# Side-chain swaps in a nanobody against a peptidylprolyl isomerase

The site on this eukaryotic peptidylprolyl isomerase posed a mixed chemical problem. Aromatic side chains from its strands and a helix lay close to charged residues and loops with exposed backbone groups. A binder at such a site has to cover nonpolar surface while replacing the hydrogen bonds that polar groups lose as water is displaced.

Target sequence: MGVTKTIIKEGSGEKPKPGQTVVIEYTGWLKDASKSDKKGNKFDSSVGRGDFEVKIGVGQVIRGWDEGVTQMRVGEKATLDISRLNSPGTDSMPSDFGYGARGFPGHIPANADLMFDVELKDLK

Starting nanobody sequence: EVQLVESGGGVVQPGGSLRLSCAASGFNFSKDYMAWYRQAAGIERELIASINTVNNTFYVDSVKGRFTISRDNSENTMYLQMNSLRAEDTGLYYCARYSLVRVNTFYWGQGTLVTVSS

Folding the sequences together gives this model.
């Protein structure tokens, strides 16, 4: 799996179903294994800018979010460790969970490993 | 609907300055990455500068130290301050918007022309 979830704060609500709109607060960092929390340079955040809303589990976000957020419960805060994972003989590389071979020029290198803190605030 | 409207282009001598503006509407400006692309004659559009949602900036080497990207989320406007302009900076300048977590969100405007002539 290209995504590992570590709970920061447990939630008590339901998990999202594919196609549901999730309401999220998040921060994203490039992964830096030399850091104790693996959080390198911050590249994205919704904090202070209003909550992020999107349909989850249906390919509208990077794959690591579709896989990771659907495992969260409403009220949960978690860290998503979205790593490139090479599996011999498969096209399901970690690039399907992150930004892949293309990256986002200037901000996210191609094939980057990523760390996100995510709070699932609500379902709509 | 998404709209990006560039302005501030013009004719300037080498060594001069221009400030480009990009007025944005139809999306949540503060939640998206914004960027400037440049297209010179006979060349594909190239990224020259971008700014993320935490105000970290990126510049290609050819403009570092001369261009400054900024954004004003209260006015839904991105800027590009261009100093020490050179003839090779001539081209059509486009603003662009995209999201890093949502897919298929890339959009750009009509462009504003910058001509640097001696």
């Amino acid at each position: 799996m290209g995504v590992t979830k570590t709970i920061i704060k447990e939630g008590s609500g339901e998990k999202p179903k594919p196609g549901q709109t999730v309401v999220i607060e998040y921060t994203g960092w490039l992964k830096d294994a030399s850091k104790s929390d693996k959080k390198g340079n911050k590249f994205d955040s919704s904090v202070g800018r209003g909550d992020f809303e999107v349909k989850i589990g249906v390919g509208q976000v990077i794959r690591g979010w579709d896989e990771g957020v659907t495992q969260m419960r409403v009220g949960e805060k978690a860290t998503l460790d979205i790593s490139r994972l090479n599996s011999p003989g498969t096209d399901s590389m970690p690039s399907d969970f992150g930004y892949g071979a293309r990256g986002f020029p200037g901000h996210i290198p191609a094939n980057a490993d990523l760390m996100f803190d995510v709070e699932l605030k609500d379902l709509k | 609907e998404v709209q990006l409207v560039e302005s501030g282009g013009g004719v300037v001598q080498p060594g001069g300055s221009l400030r480009l503006s990009c007025a944005a509407s139809g999306f949540n400006f503060s939640k998206d990455y914004m960027a400037w692309y440049r297209q010179a004659a006979g060349i594909e559009r190239e990224l020259i500068a971008s700014i993320n949602t935490v105000n970290n900036t990126f510049y290609v080497d050819s403009v570092k130290g001369r261009f400054t990207i900024s954004r004003d989320n209260s006015e839904n406007t991105m800027y590009l301050q261009m100093n020490s302009l050179r003839a090779e900076d001539t081209g059509l300048y486009y603003c662009a918007r995209y999201s890093l977590v949502r897919v298929n969100t890339f959009y750009w405007g009509q462009g504003t022309l910058v001509t640097v002539s001696s």

All structures and outcomes here were computed rather than measured. Residues are numbered sequentially along each chain, without an antibody scheme. Every swap was made in the binder, and each trial was compared with the baseline, the best design up to that point.

## Trial 1: Ser30→Asp/Val101→Trp

Ser30→Asp/Val101→Trp was predicted to weaken binding. In the baseline, Ser30 of CDR1 met target Arg49, while Val101 of CDR3 nestled against target Phe52, Trp65 and Phe116 and shared a backbone hydrogen bond with target Ile62. The variant could not be placed reliably. Tryptophan may have been too large for this aromatic pocket, but neither swap was tested alone.

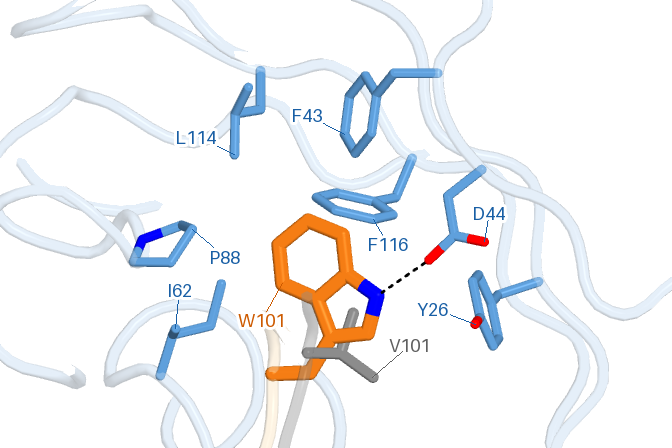
Val101→Trp, with the old side chain in gray, the new one in orange, and target residues including Tyr26, Ile62 and Phe116 in blue. Dashes in these pictures mark polar contacts in a single prediction; only those that persist from model to model count as bonds in the text.

## Trial 2: Val54→Asp/Leu100→Ser

Val54→Asp/Leu100→Ser was predicted to be damaging. The binder's Val54, in CDR2, had rested on target Lys42, Asp44 and Ser45, and Leu100 of CDR3 on target Phe43, Tyr99, Phe104 and Ile108. No dependable arrangement of the new complex emerged, so repulsion from Asp44 and loss of hydrophobic contact remained only plausible explanations.

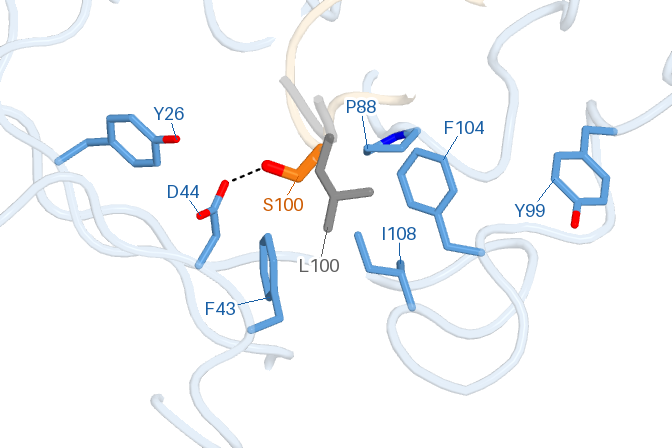
Leu100→Ser, shown with target Phe43, Tyr99, Phe104 and Ile108.

## Trial 3: Thr53→Glu/Val101→Ile

Together, Thr53→Glu/Val101→Ile were predicted to impair binding. Thr53 of CDR2 had hydrogen-bonded to target Asp44, the Ser45 backbone and Arg49. A longer, acidic glutamate might have disrupted that network, or isoleucine might have fitted the aromatic pocket poorly. The binder's position was too uncertain to tell.

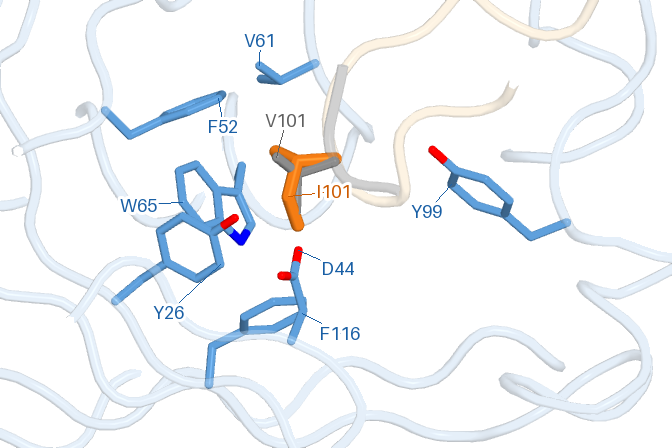
Val101→Ile, shown with target Tyr26, Phe52, Trp65 and Phe116.

## Trial 4: Ile51→Thr/Val101→Leu

Ile51→Thr/Val101→Leu was predicted to be neutral. Ile51 of CDR2 had only grazed target His107, and threonine made no lasting contact. Leu101 kept valine's partners and also reached the target's Tyr26 and Ile62 with its side chain. The pocket apparently had room for leucine, but the added contacts brought no net gain, and the starting design remained the baseline.

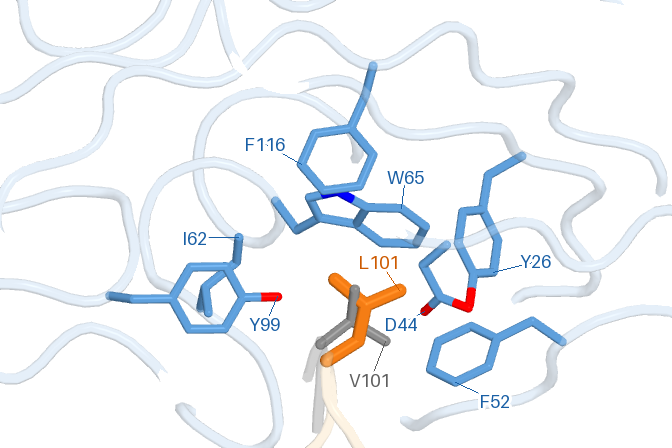
Val101→Leu, shown with target Tyr26, Phe52, Ile62, Trp65 and Phe116.

## Trial 5: Lys31→Leu

Lys31→Leu was predicted to strengthen binding greatly. The CDR1 lysine had lain along target Arg49 and Gly50, hydrogen-bonding to the backbone of Gly50 and Asp51. Leucine settled instead against target Ser46 and Phe52. Covering an aromatic ring was probably worth more than polar bonds for which water could compete. This variant became the baseline.

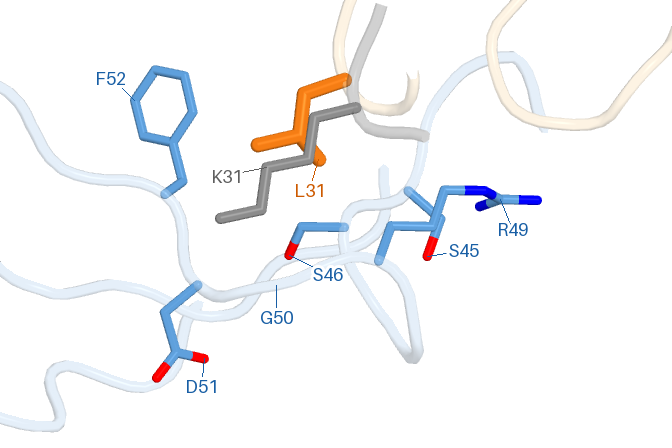
Lys31→Leu, shown with target Ser46, Arg49, Gly50, Asp51 and Phe52.

## Trial 6: Leu31→Ile

The isomeric swap Leu31→Ile was predicted to destabilize the complex. Isoleucine still touched target Ser46 and Phe52 and added Arg49, so the contacts alone did not explain the loss. Branching closer to the backbone may have given a poorer fit. Leu31 stayed.

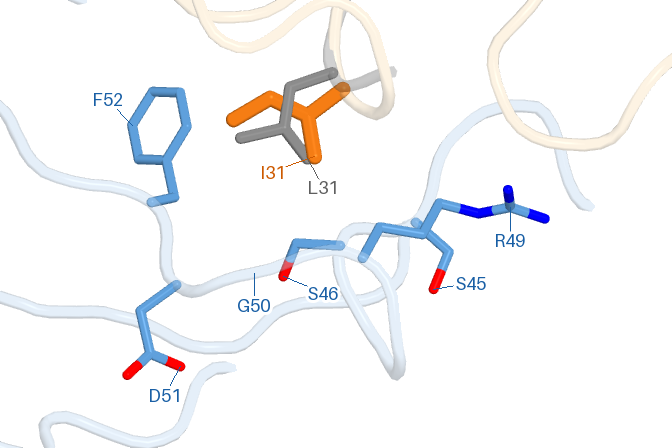
Leu31→Ile, shown with target Ser46, Arg49 and Phe52.

## Trial 7: Tyr98→Met

In CDR3, Tyr98→Met was predicted to be tolerated, without benefit. Both side chains leaned on target Phe104, although the binder's framework Leu47 lost touch with target Pro105. Position 98 seemed not to require an aromatic ring, and the baseline kept tyrosine.

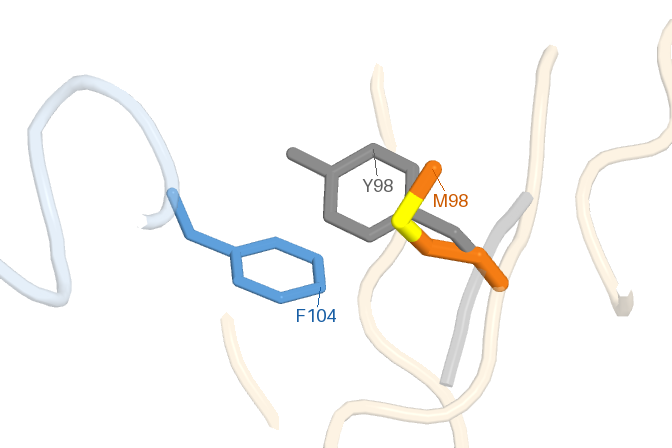
Tyr98→Met, shown with target Phe104.

## Trial 8: Tyr33→Leu/Val103→Thr

Tyr33→Leu/Val103→Thr was predicted to improve binding. In CDR1, Leu33 gave up tyrosine's hydrogen bond to the target's Phe43 backbone, kept contact with His107 and gained Phe104. In CDR3, Thr103 preserved valine's backbone pairing with target Gln60 and its contacts with Gln60 and Val61, while its hydroxyl bonded to the Gly59 and Gln60 backbone. This trial alone could not divide the credit, and both swaps were carried forward.

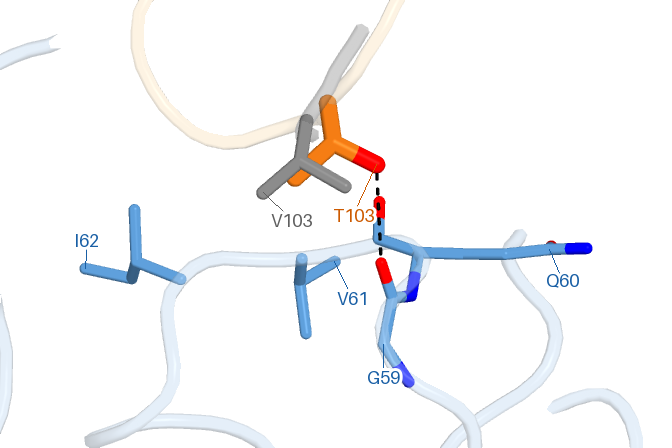
Val103→Thr, shown with target Gly59, Gln60, Val61 and Ile62.

## Trial 9: Leu33→Ile/Leu100→Asp

The combination Leu33→Ile/Leu100→Asp was predicted to be deleterious. Ile33 retained target Phe104 but lost His107. Asp100 lost leucine's contacts with target Tyr99 and Phe104 and brought a negative charge close to target Asp44. Like charges in largely nonpolar surroundings were a likely cost, although the swap at 33 may have contributed.

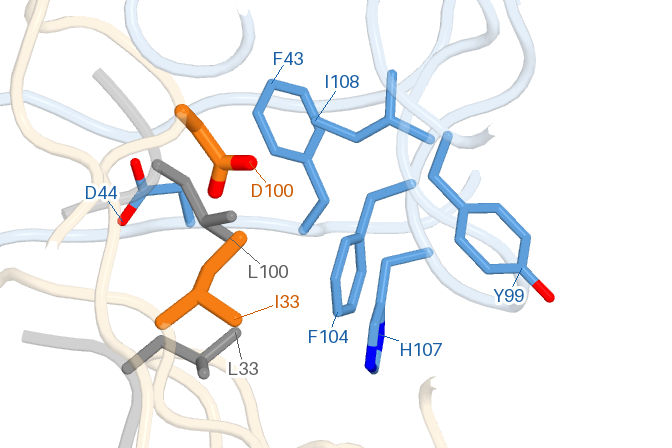
Leu33→Ile/Leu100→Asp, shown with target Phe43, Asp44, Phe104 and His107.

## Trial 10: Ser50→Asn/Arg102→Asn

Ser50→Asn/Arg102→Asn was predicted to weaken binding severely. In CDR2, Asn50 kept serine's hydrogen bond to target His107 and added one to the Pro105 backbone. In CDR3, Asn102 touched target Phe52 as arginine had. These contacts did not account for so large a loss, and neither swap could be singled out.

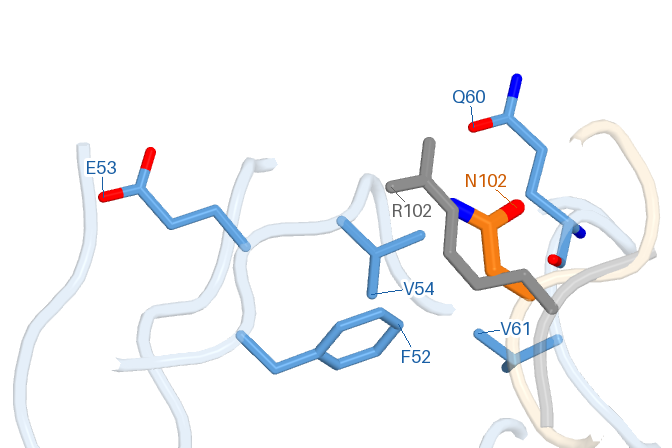
Arg102→Asn, shown with target Phe52, Glu53, Val54 and Gln60.

## Trial 11: Thr103→Val

The reversal Thr103→Val was predicted to leave binding about the same. Valine lost the hydroxyl's bonds to target Gly59 and Gln60 but kept the backbone pairing, while the binder's Tyr98 and Phe106 picked up target Ser92 and Pro94, respectively. The hydroxyl thus appeared dispensable, pointing to Tyr33→Leu as the main source of the gain in trial 8. The baseline retained Thr103.

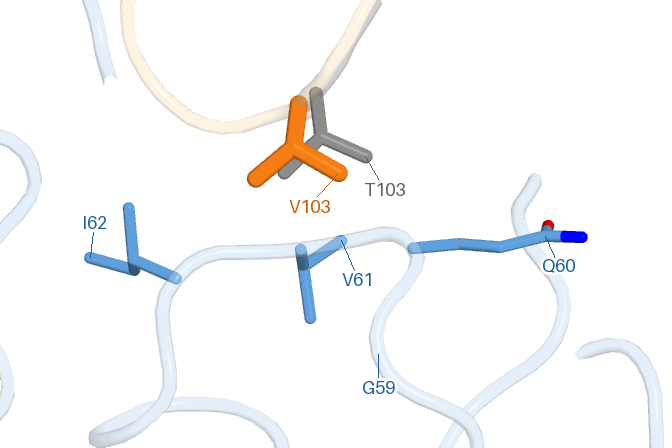
Thr103→Val, shown with target Gly59, Gln60 and Val61.

## Trial 12: Val54→Tyr/Phe58→His

Within CDR2, Val54→Tyr/Phe58→His was predicted to impair binding. Tyr54 traded target Phe43 for Arg49, and His58 traded target Pro105 for His107. Some new contacts formed elsewhere, but the binder's Asn52 lost its hydrogen bonds to target Phe43 and His107, and its Thr53 lost the bond to target Ser45. The pair may have displaced the loop.

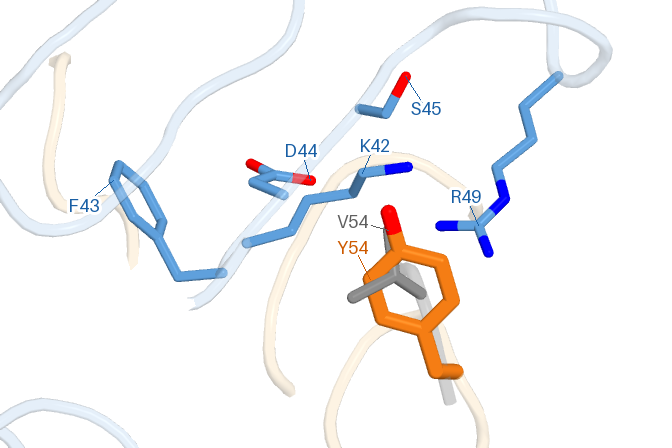
Binder Val54→Tyr, shown with target Lys42, Phe43, Asp44 and Arg49.

## Trial 13: Asn52→Ile

On its own, Asn52→Ile was predicted to be highly damaging. Isoleucine still lay against target His107 but could not reproduce asparagine's hydrogen bonds to that residue and the target's Phe43 backbone. Next door in CDR2, Thr53 also lost its bond to target Asp44. The amide probably anchored a polar network that hydrophobic contact could not replace.

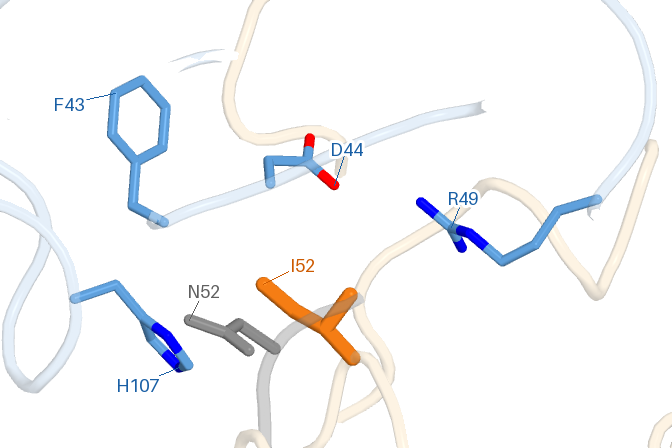
Asn52→Ile, shown with target Phe43, Asp44 and His107.

## Trial 14: Ser30→Gly/Leu33→Thr

Ser30→Gly/Leu33→Thr was predicted to stabilize the complex. Ser30 had rested on target Arg49, and Leu33 on target Phe104 and His107, whereas Gly30 merely brushed Arg49 and Thr33 scarcely reached His107. Meanwhile, the binder's Leu31 gained contact with target Arg49. Smaller residues may have let CDR1 settle more comfortably, though the contacts gave no clear explanation. Both swaps entered the baseline.

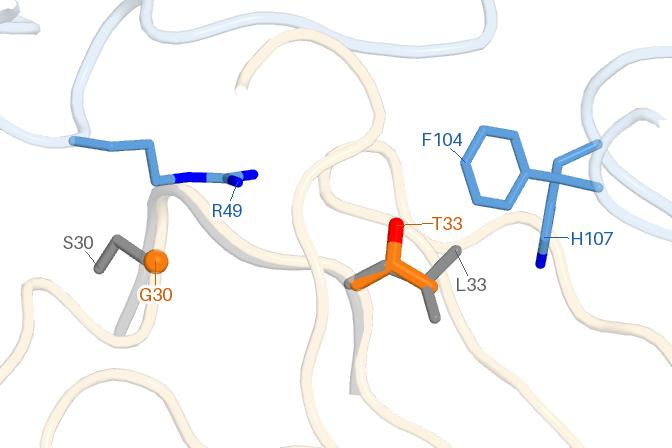
Ser30→Gly/Leu33→Thr, shown with target Arg49, Phe104 and His107.

## Trial 15: Tyr98→Ile/Leu100→Ser

Tyr98→Ile/Leu100→Ser was predicted to weaken binding. Ile98 maintained contact with target Phe104. Ser100 touched target Phe43 and hydrogen-bonded to Asp44, but no longer reached Phe104 or Ile108. The new bond probably did not repay the lost hydrophobic contact, although a cost from Ile98 could not be excluded. Neither swap was kept.

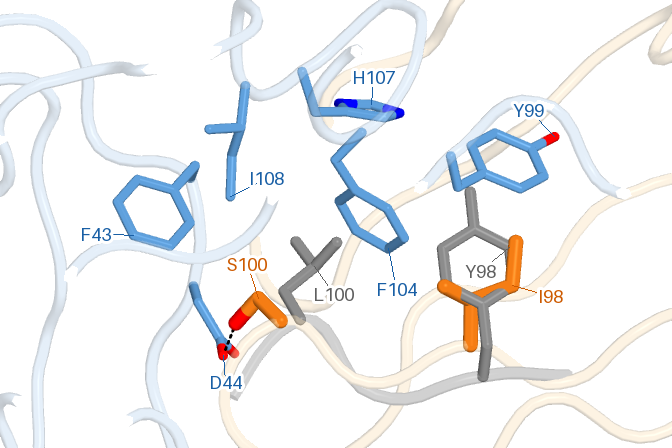
Tyr98→Ile/Leu100→Ser, shown with target Phe43, Asp44, Phe104 and Ile108.

## The resulting design: Ser30→Gly/Lys31→Leu/Tyr33→Thr/Val103→Thr

The best design overall came from trial 14. It had a confidently modelled interface and was predicted to bind far better than the starting nanobody.

Final sequence: EVQLVESGGGVVQPGGSLRLSCAASGFNFGLDTMAWYRQAAGIERELIASINTVNNTFYVDSVKGRFTISRDNSENTMYLQMNSLRAEDTGLYYCARYSLVRTNTFYWGQGTLVTVSS

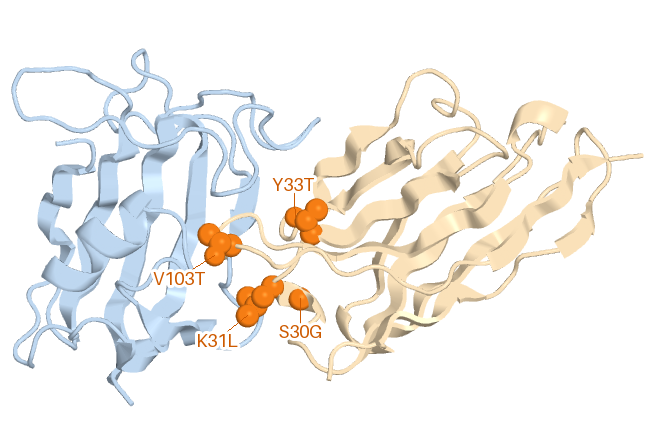
The final complex, with the target in pale blue, the binder in pale orange, and side chains that differ from the start as orange spheres.

## What this target wants from a binder

The predictions favored aliphatic side chains against the target's aromatic surfaces. The clearest case was binder Leu31 on target Phe52, where leucine outperformed both lysine and isoleucine. In CDR3, they favored Leu100 against target Phe43, Phe104 and Ile108, and valine or leucine at 101 beside target Trp65 and Phe116.

In CDR2, they favored compact polar residues, above all Asn52, with Ser50 and Thr53 extending the hydrogen bonding to target His107 and Asp44. Elsewhere in the binder, small residues at 30 and 33 did well as a pair, position 98 accepted tyrosine or methionine, and position 103 accepted valine or threonine.

The predictions argued directly against replacing Asn52 with hydrophobic isoleucine. On the less certain evidence of paired swaps, they also disfavored serine or aspartate at binder position 100, tryptophan or isoleucine at 101, acidic residues near target Asp44, added bulk at 54, and asparagines at 50 and 102. Throughout, matching shape and chemistry to each patch appeared to matter more for predicted binding than adding contacts.